Q: What surface does the binder cover on this target, a STAS/SEC14 domain-containing protein from Adhaeribacter?

Target: MNLQTIFCHEKVVIQVSLKYSYLELEWLTHPISQVFREVVLRAHHYAHEQQLTKWLCNIQQADYLEAADQLWLVKNIFTSFNPQLTHDYAYLIRPMVPEVVTAYNIMDLVEQDADLSARVKVAVFTDIDLAHQWLFTPVAQKV

Starting binder: MTEEEKEEAIEELEDLIDDLSEISEEVYDTGMDLLAENPGNESISGSVNLSVFDIYGDLFDAKKSLRQMIRAIRAQ

The predicted pose of the binder on its target:
């Protein structure tokens, strides 16, 4: 899969594959909330314009997301995904207790909303190849 | 099912979801305590981190299944 870099910053790299409808956020260090929200909004605007529906958020080099930013992500990004398309969002984490709990808290917030969970699928991985396999598997196979 | 029976069943299922969430919090607390009590022990820390990951996944899947049961009842 060939990736095109659309944004490169000291804290984050955004890469895309239009062929695979794919956007990747690779966090190189942990951002403050304002930087996190600005970068994610930039990625969302690009993905919306290009109709990208497969997201990978690589936080293996960052810390866990604060509760306020978890809520912000669900309310402002996931709910804003085009409701006519199913979006898949994969977290790539180190298997550390705080990071695991954070990822599952976000997944729980999505699953509490029946309409949102029908059109936005969130999963967590520690292996990028498994994350890619999950992202590019047809929706009927994602439980 | 009567509407009254539906509401009672949904309430019981919601209580089970809450119980599983409480268990998830206890797993987190226990995991963090074990890590703090065994600093520098890579065998213990590796096992705790991976086990918490697996347990959280299982508890999440159970809660998701319970939510599907609620949706099925509401669709009646």
């Amino acid at each position: 899969m060939n990736l095109q870099t659309i944004f490169c910053h000291e804290k984050v790299v955004i890469q895309v594959s239009l062929k695979y409808s794919y956007l990747e956020l690779e966090w190189l260090t942990h951002p403050i909330s304002q930087v996190f929200r600005e970068v994610v909004l930039r990625a969302h605007h690009y993905a919306h314009e290009q109709q990208l529906t497969k997201w990978l958020c690589n936080i293996q080099q960052a810390d866990y997301l604060e509760a306020a930013d978890q809520l912000w992500l669900v309310k402002n990004i996931f709910t804003s995904f085009n409701p006519q398309l199913t979006h898949d969002y994969a977290y790539l984490i180190r298997p550390m207790v705080p990071e695991v709990v954070t990822a599952y808290n976000i997944m729980d917030l999505v699953e509490q909303d029946a309409d949102l969970s029908a059109r936005v699928k969130v999963a967590v991985f520690t292996d990028i190849d498994l994350a890619h396999q999950w992202l590019f598997t047809p929706v009927a196979q994602k439980v | 099912m009567t509407e009254e029976e539906k509401e009672e069943a949904i309430e019981e299922l919601e209580d089970l979801i809450d119980d599983l969430s409480e268990i998830s919090e206890e797993v987190y607390d226990t995991g963090m305590d074990l890590l703090a009590e065994n600093p520098g022990n890579e065998s213990i820390s590796g096992s705790v981190n991976l086990s918490v990951f697996d347990i959280y996944g299982d508890l999440f899947d159970a809660k998701k299944s319970l939510r599907q049961m609620i949706r099925a009842i509401r669709a009646q």

A: It covers a mostly helical stretch. A hydrophobic patch runs from the target's Pro95 and Met96 through Val97, Val100 and Val101 to Tyr104, with acidic Asp108 and Glu111 beyond. The binder's first helix meets the valines, while its second runs along the whole stretch. All structures and binding changes here come from computation, with nothing measured in the lab.

Q: The starting binder is the current lead. Do Asn49→Ser, Phe53→Glu, Tyr56→Leu and Arg67→Asn leave the target bound more firmly?

A: No, far less firmly, by prediction. No reliable pose emerges. In the current lead, Asn49 hydrogen-bonds to the backbone of the target's Val97, and both aromatic rings lie on the hydrophobic patch. A charged glutamate plausibly suits that patch poorly, but the substitutions cannot be judged separately.

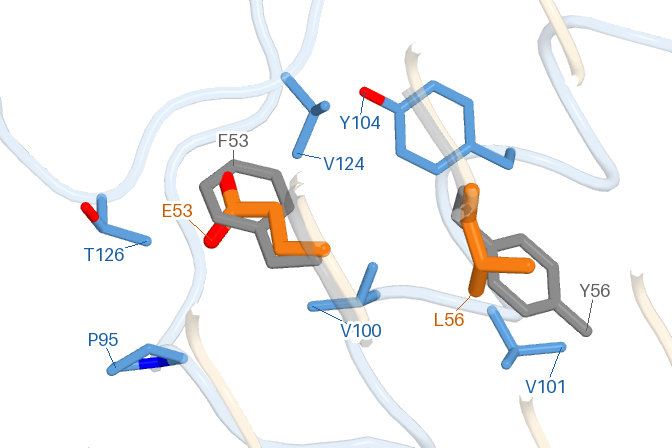
Phe53→Glu and Tyr56→Leu near the target's Val100, Val101 and Tyr104, with old side chains gray, new ones orange and target residues blue. In every panel, a dashed line is a polar contact in that particular model; the text counts only contacts that most of the models share.

Q: True or false: Tyr28→Asn, Tyr56→Leu, Arg67→Phe and Arg71→Leu would cost the binder some binding.

A: True, a large loss is predicted, again without a dependable pose. This candidate removes both tyrosine rings from the target's Val101, along with positive charge near its Glu111. Either could matter.

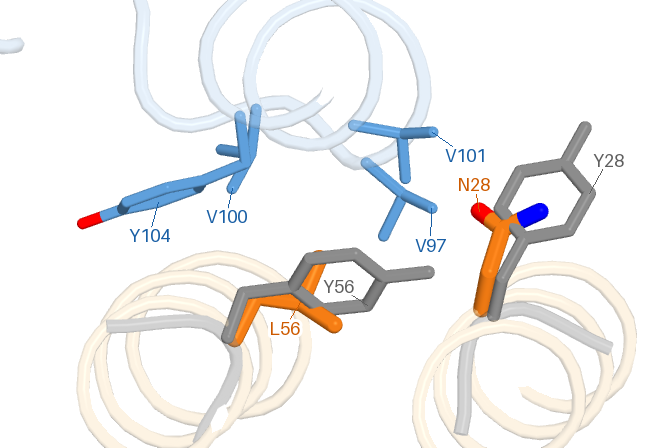
Tyr56→Leu and Tyr28→Asn beside the target's Val97, Val100, Val101 and Tyr104.

Q: Are Tyr28→Val, Val52→Ile, Phe60→Met and Lys63→Ser expected to enhance or reduce affinity?

A: They are expected to reduce it greatly. Phe60 spans the target's Tyr104, Met107, Asp108 and Glu111, whereas methionine reaches only Tyr104 and Asp108. Serine gives up the salt bridge to Asp108, although the binder's Arg67 forms one instead. Ile52 still touches the target's Val97, but Val28 and Leu35 do not.

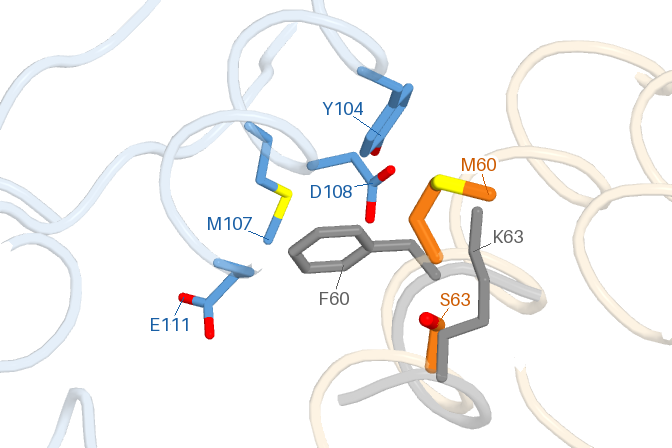
Phe60→Met and Lys63→Ser facing the target's Tyr104, Met107, Asp108 and Glu111.

Q: Do Ser43→Glu and Tyr56→Phe give a firmer hold than the current lead has?

A: No, the predicted hold is about as firm, and the current lead stays. Position 43 has no lasting target contact either way. Phe56 still rests on the target's Val101 and Tyr104 and adds Val100, suggesting that the tyrosine hydroxyl is dispensable.

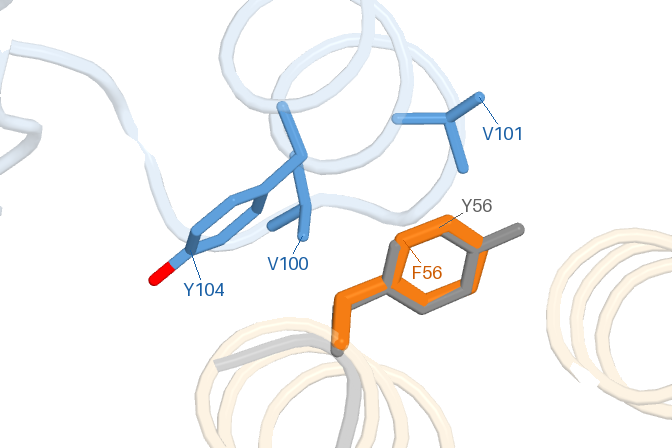
Tyr56→Phe against the target's Val100, Val101 and Tyr104.

Q: True or false: Val48→Ile, Phe53→Ile, Phe60→Arg and Lys64→Arg would sacrifice binding.

A: True, the modelled loss is large. Both arginines form salt bridges in the target's acidic region, but position 60 loses the target's Met107, and position 53 trades Tyr104, Val124 and Thr126 for Met96 and Val97. The binder's Leu35 and Leu50 also lose contact. Charge pairing apparently cannot make up for the disturbed packing.

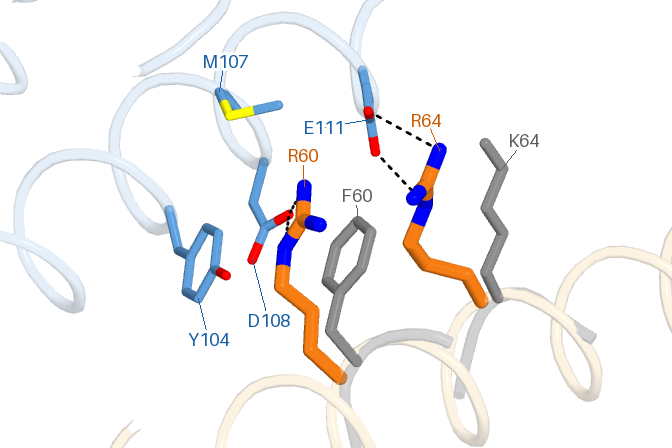
Phe60→Arg and Lys64→Arg near the target's Tyr104, Met107, Asp108 and Glu111, with the old binder laid onto the new pose.

Q: Should Leu35→Ile, Tyr56→Phe, Lys64→Gln and Arg67→Gln raise or lower affinity?

A: They are expected to lower it sharply. Ile35 only grazes the target's Val97. Gln64 hydrogen-bonds to the target's Glu111, but Gln67 hardly reaches it, and both positions lose their positive charge. Since Phe56 was tolerated earlier and makes the same contacts here, the other substitutions are likelier causes.

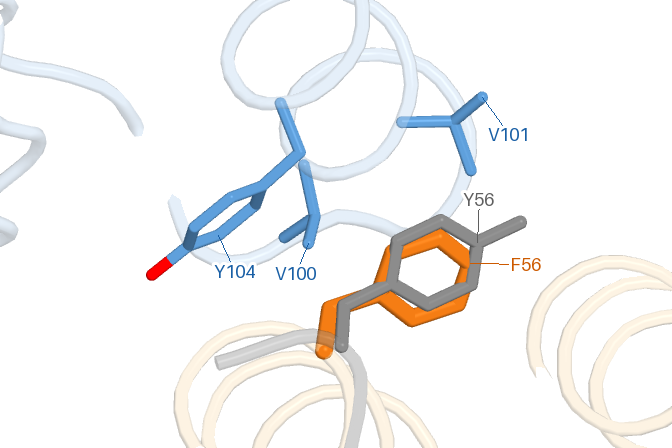
Tyr56→Phe alongside the target's Val100, Val101 and Tyr104.

Q: Is the target held more firmly with Val48→Glu and Phe53→Leu?

A: No, much less firmly in the prediction. Leu53 keeps the target's Val100 and Tyr104 but misses Val124 and Thr126. The binder's Asn49 also loses its packing and its backbone hydrogen bond. Val48 only brushes the target's Val97, but a charge there may unsettle neighbouring Asn49.

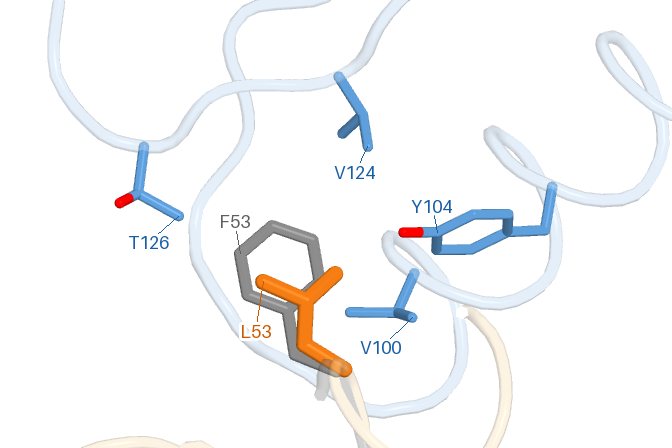
Phe53→Leu near the target's Val100, Tyr104, Val124 and Thr126.

Q: True or false: Ile23→Val, Tyr28→His, Tyr56→Trp and Lys64→Arg would weaken binding.

A: True, predicted binding is weaker. Position 23 is off the interface, His28 and Arg64 keep their predecessors' contacts, and Trp56 even adds the target's Val100. The contacts do not explain the decline.

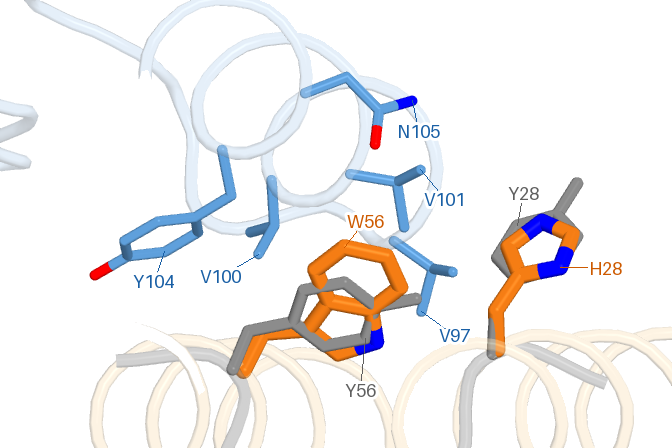
Tyr56→Trp and Tyr28→His beside the target's Val97, Val100, Val101 and Tyr104.

Q: Are Tyr28→Asn and Val48→Ala expected to be affinity-enhancing or affinity-reducing?

A: They are expected to be strongly reducing. Asn28 touches the target's Val101 but no longer Val97, and Ala48 loses its faint contact there too. The binder's Phe53 swaps the target's Tyr104 for Ile93. Smaller side chains may leave the valine patch poorly covered.

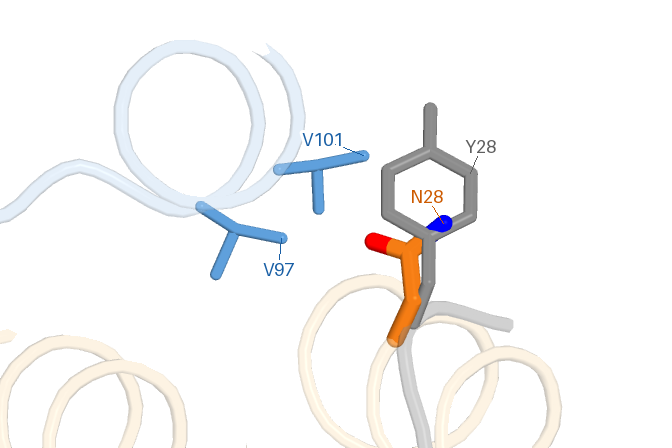
Tyr28→Asn next to the target's Val97 and Val101.

Q: I'm curious whether Asp15→Ala and Tyr28→His leave the target bound more firmly.

A: Yes, more firmly as modelled, and this candidate becomes the current lead. His28 keeps a ring on the target's Val101 while releasing Val97. Position 15 is away from the interface, where alanine could favor the helix and removes a negative charge. The contacts offer no clear reason for the gain, and neither substitution can take sole credit.

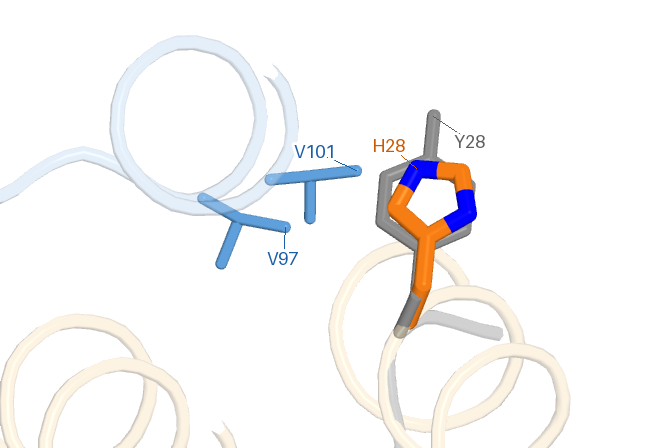
Tyr28→His beside the target's Val97 and Val101.

Q: True or false: with Ala15 and His28 carried forward, Leu35→Arg, Tyr56→Trp, Phe60→Leu and Arg67→Gln would cost binding.

A: True, a heavy loss is predicted, and the candidate has no well-defined placement. It puts a charge where Leu35 meets the target's nonpolar Val97 and removes the broad ring of Phe60. Both are plausible liabilities.

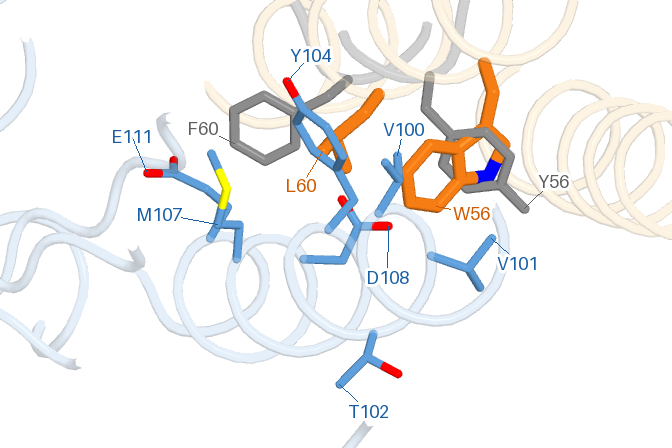
Tyr56→Trp and Phe60→Leu near the target's Val100, Val101, Tyr104 and Met107, with the candidate laid onto the earlier design's pose.

Q: Which way is affinity expected to move with Val48→Gly, Asn49→His, Phe60→Leu and Arg67→Leu?

A: It is expected to fall steeply, and the pose is uncertain. Glycine tends to loosen helices, histidine may not reproduce Asn49's hydrogen bond to the target's backbone, and Leu67 offers no charge to the target's Glu111. Phe60's ring is gone as well, so no single cause stands out.

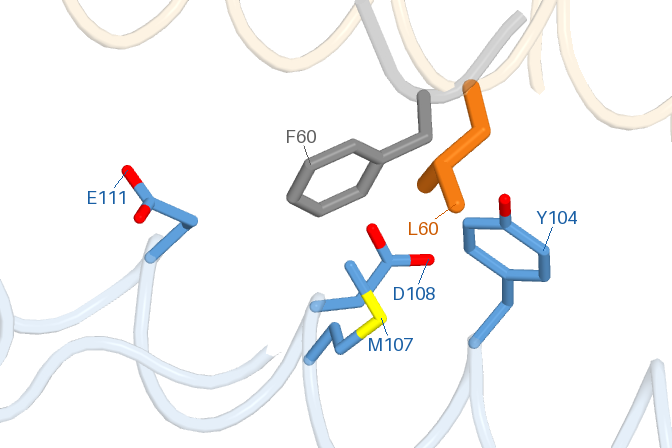
Phe60→Leu near the target's Tyr104, Met107, Asp108 and Glu111, with the candidate laid onto the earlier design's pose.

Q: Do Glu22→Ala, Asp29→Val, Gly31→Ala and Phe53→Leu tighten the hold on the target?

A: Yes, the computed hold is firmer, and all four enter the current lead. Ala31 adds a methyl group against the target's Val97 and may steady the first helix. Positions 22 and 29 shed negative charge without touching the target. Leu53 retains only Val100 from the phenylalanine's wide footprint, so that ring appears dispensable here. This casts more suspicion on Glu48 in the earlier Leu53 candidate, though the backgrounds differ.

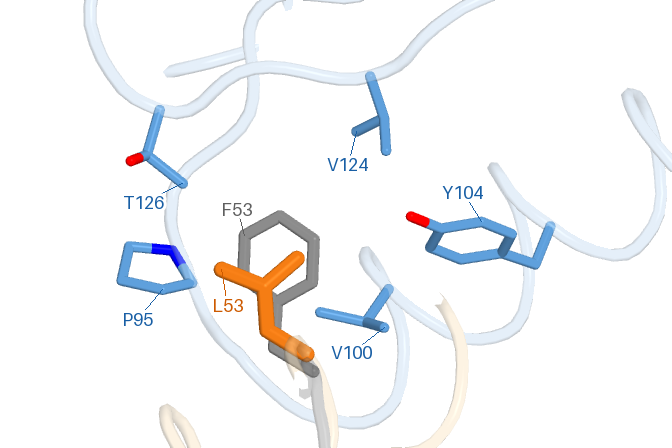
Phe53→Leu near the target's Pro95, Val100, Tyr104, Val124 and Thr126.

Q: True or false: Val52→Met and Lys63→His would give up some binding.

A: True, and the predicted drop is large. Met52 still touches the target's Val97, but the shorter, mostly neutral histidine loses Lys63's salt bridge to Asp108. The binder's Arg67 takes over that pairing, while Arg71 loses a hydrogen bond to the target's Ser117. Either the missing lysine or extra bulk at position 52 could be responsible.

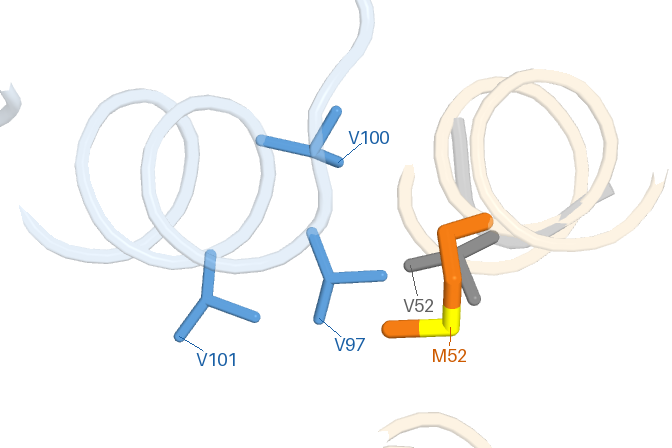
Val52→Met beside the target's Val97, Val100 and Val101.

Q: Would you expect Tyr56→Val, Phe60→Leu, Lys64→Asp and Arg71→Asp to enhance or reduce affinity?

A: A severe reduction is expected, with no trustworthy pose. Both rings flanking the target's Tyr104 give way to smaller side chains. Aspartates also replace basic residues that touch its Glu111, probably introducing repulsion.

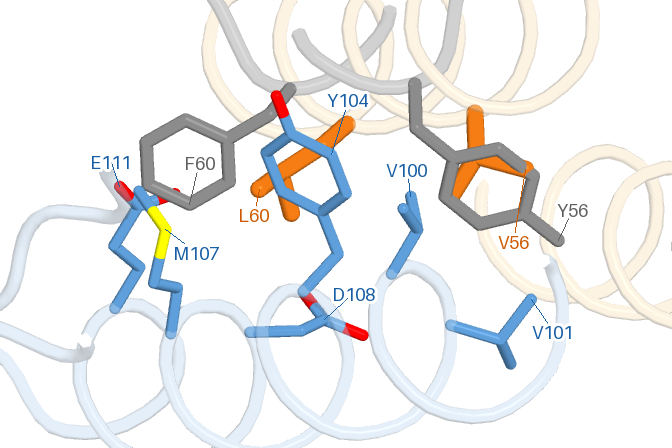
Phe60→Leu and Tyr56→Val near the target's Val101, Tyr104, Met107 and Glu111.

Q: Do Asn49→Glu, Leu50→Glu, Val52→Ile and Arg67→Lys leave the target more firmly bound?

A: No, the predicted grip is far weaker. Glu49 stays against the target's Pro95 and Met96 but loses the hydrogen bond to Val97, perhaps because its side chain lacks asparagine's donor group. Glu50 leaves Pro95, Ile52 shifts from Val97 to Val100, and Lys67 scarcely reaches Glu111. The binder's Leu35 also lets go of Val97.

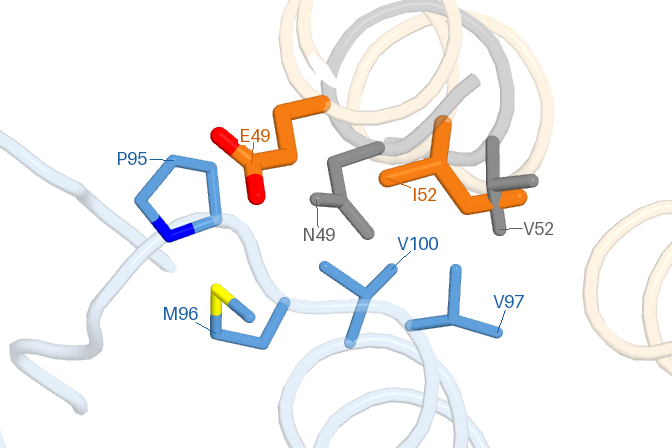
Asn49→Glu and Val52→Ile near the target's Pro95, Met96, Val97 and Val100.

Q: Which design comes out best overall?

A: The one carrying Asp15→Ala, Glu22→Ala, Tyr28→His, Asp29→Val, Gly31→Ala and Phe53→Leu. It is predicted to bind better than the starting binder, with a confidently modelled interface.

Final binder: MTEEEKEEAIEELEALIDDLSAISEEVHVTAMDLLAENPGNESISGSVNLSVLDIYGDLFDAKKSLRQMIRAIRAQ

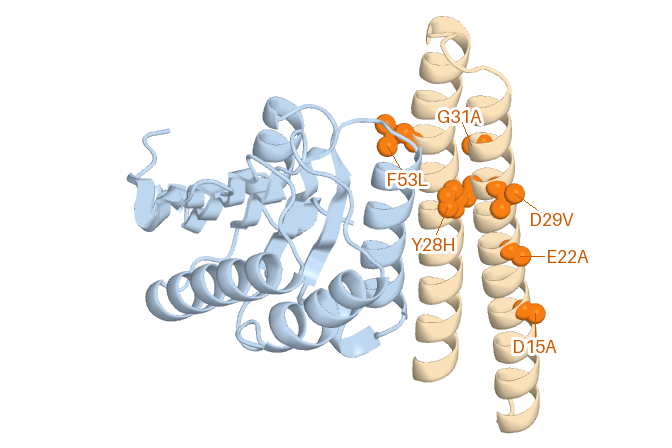
The whole final complex, with the target pale blue, the binder pale orange and side chains that differ from the start shown as orange spheres.

Q: What does this target want from a binder?

A: The predictions favor nonpolar cover for the target's Val97, supplied by the binder's Ala31, Met32, Leu35 and Val52, with Asn49 hydrogen-bonding to its backbone. The binder's Leu50, Leu53 and His28 cover the target's Pro95, Val100 and Val101, respectively. Around the target's Tyr104, they favor tyrosine or phenylalanine at binder position 56 and phenylalanine at 60. The acidic end suits long, basic side chains: the binder's Lys63 for the target's Asp108, and Lys64, Arg67 and Arg71 around Glu111.

They disfavor charges on the hydrophobic patch, acids facing the acidic end, and replacing the binder's Val48, Asn49, Val52, Phe60, Lys63 or Arg67. Both improved candidates also shed acidic residues away from the interface. Because substitutions always came in groups, each of these preferences remains an inference.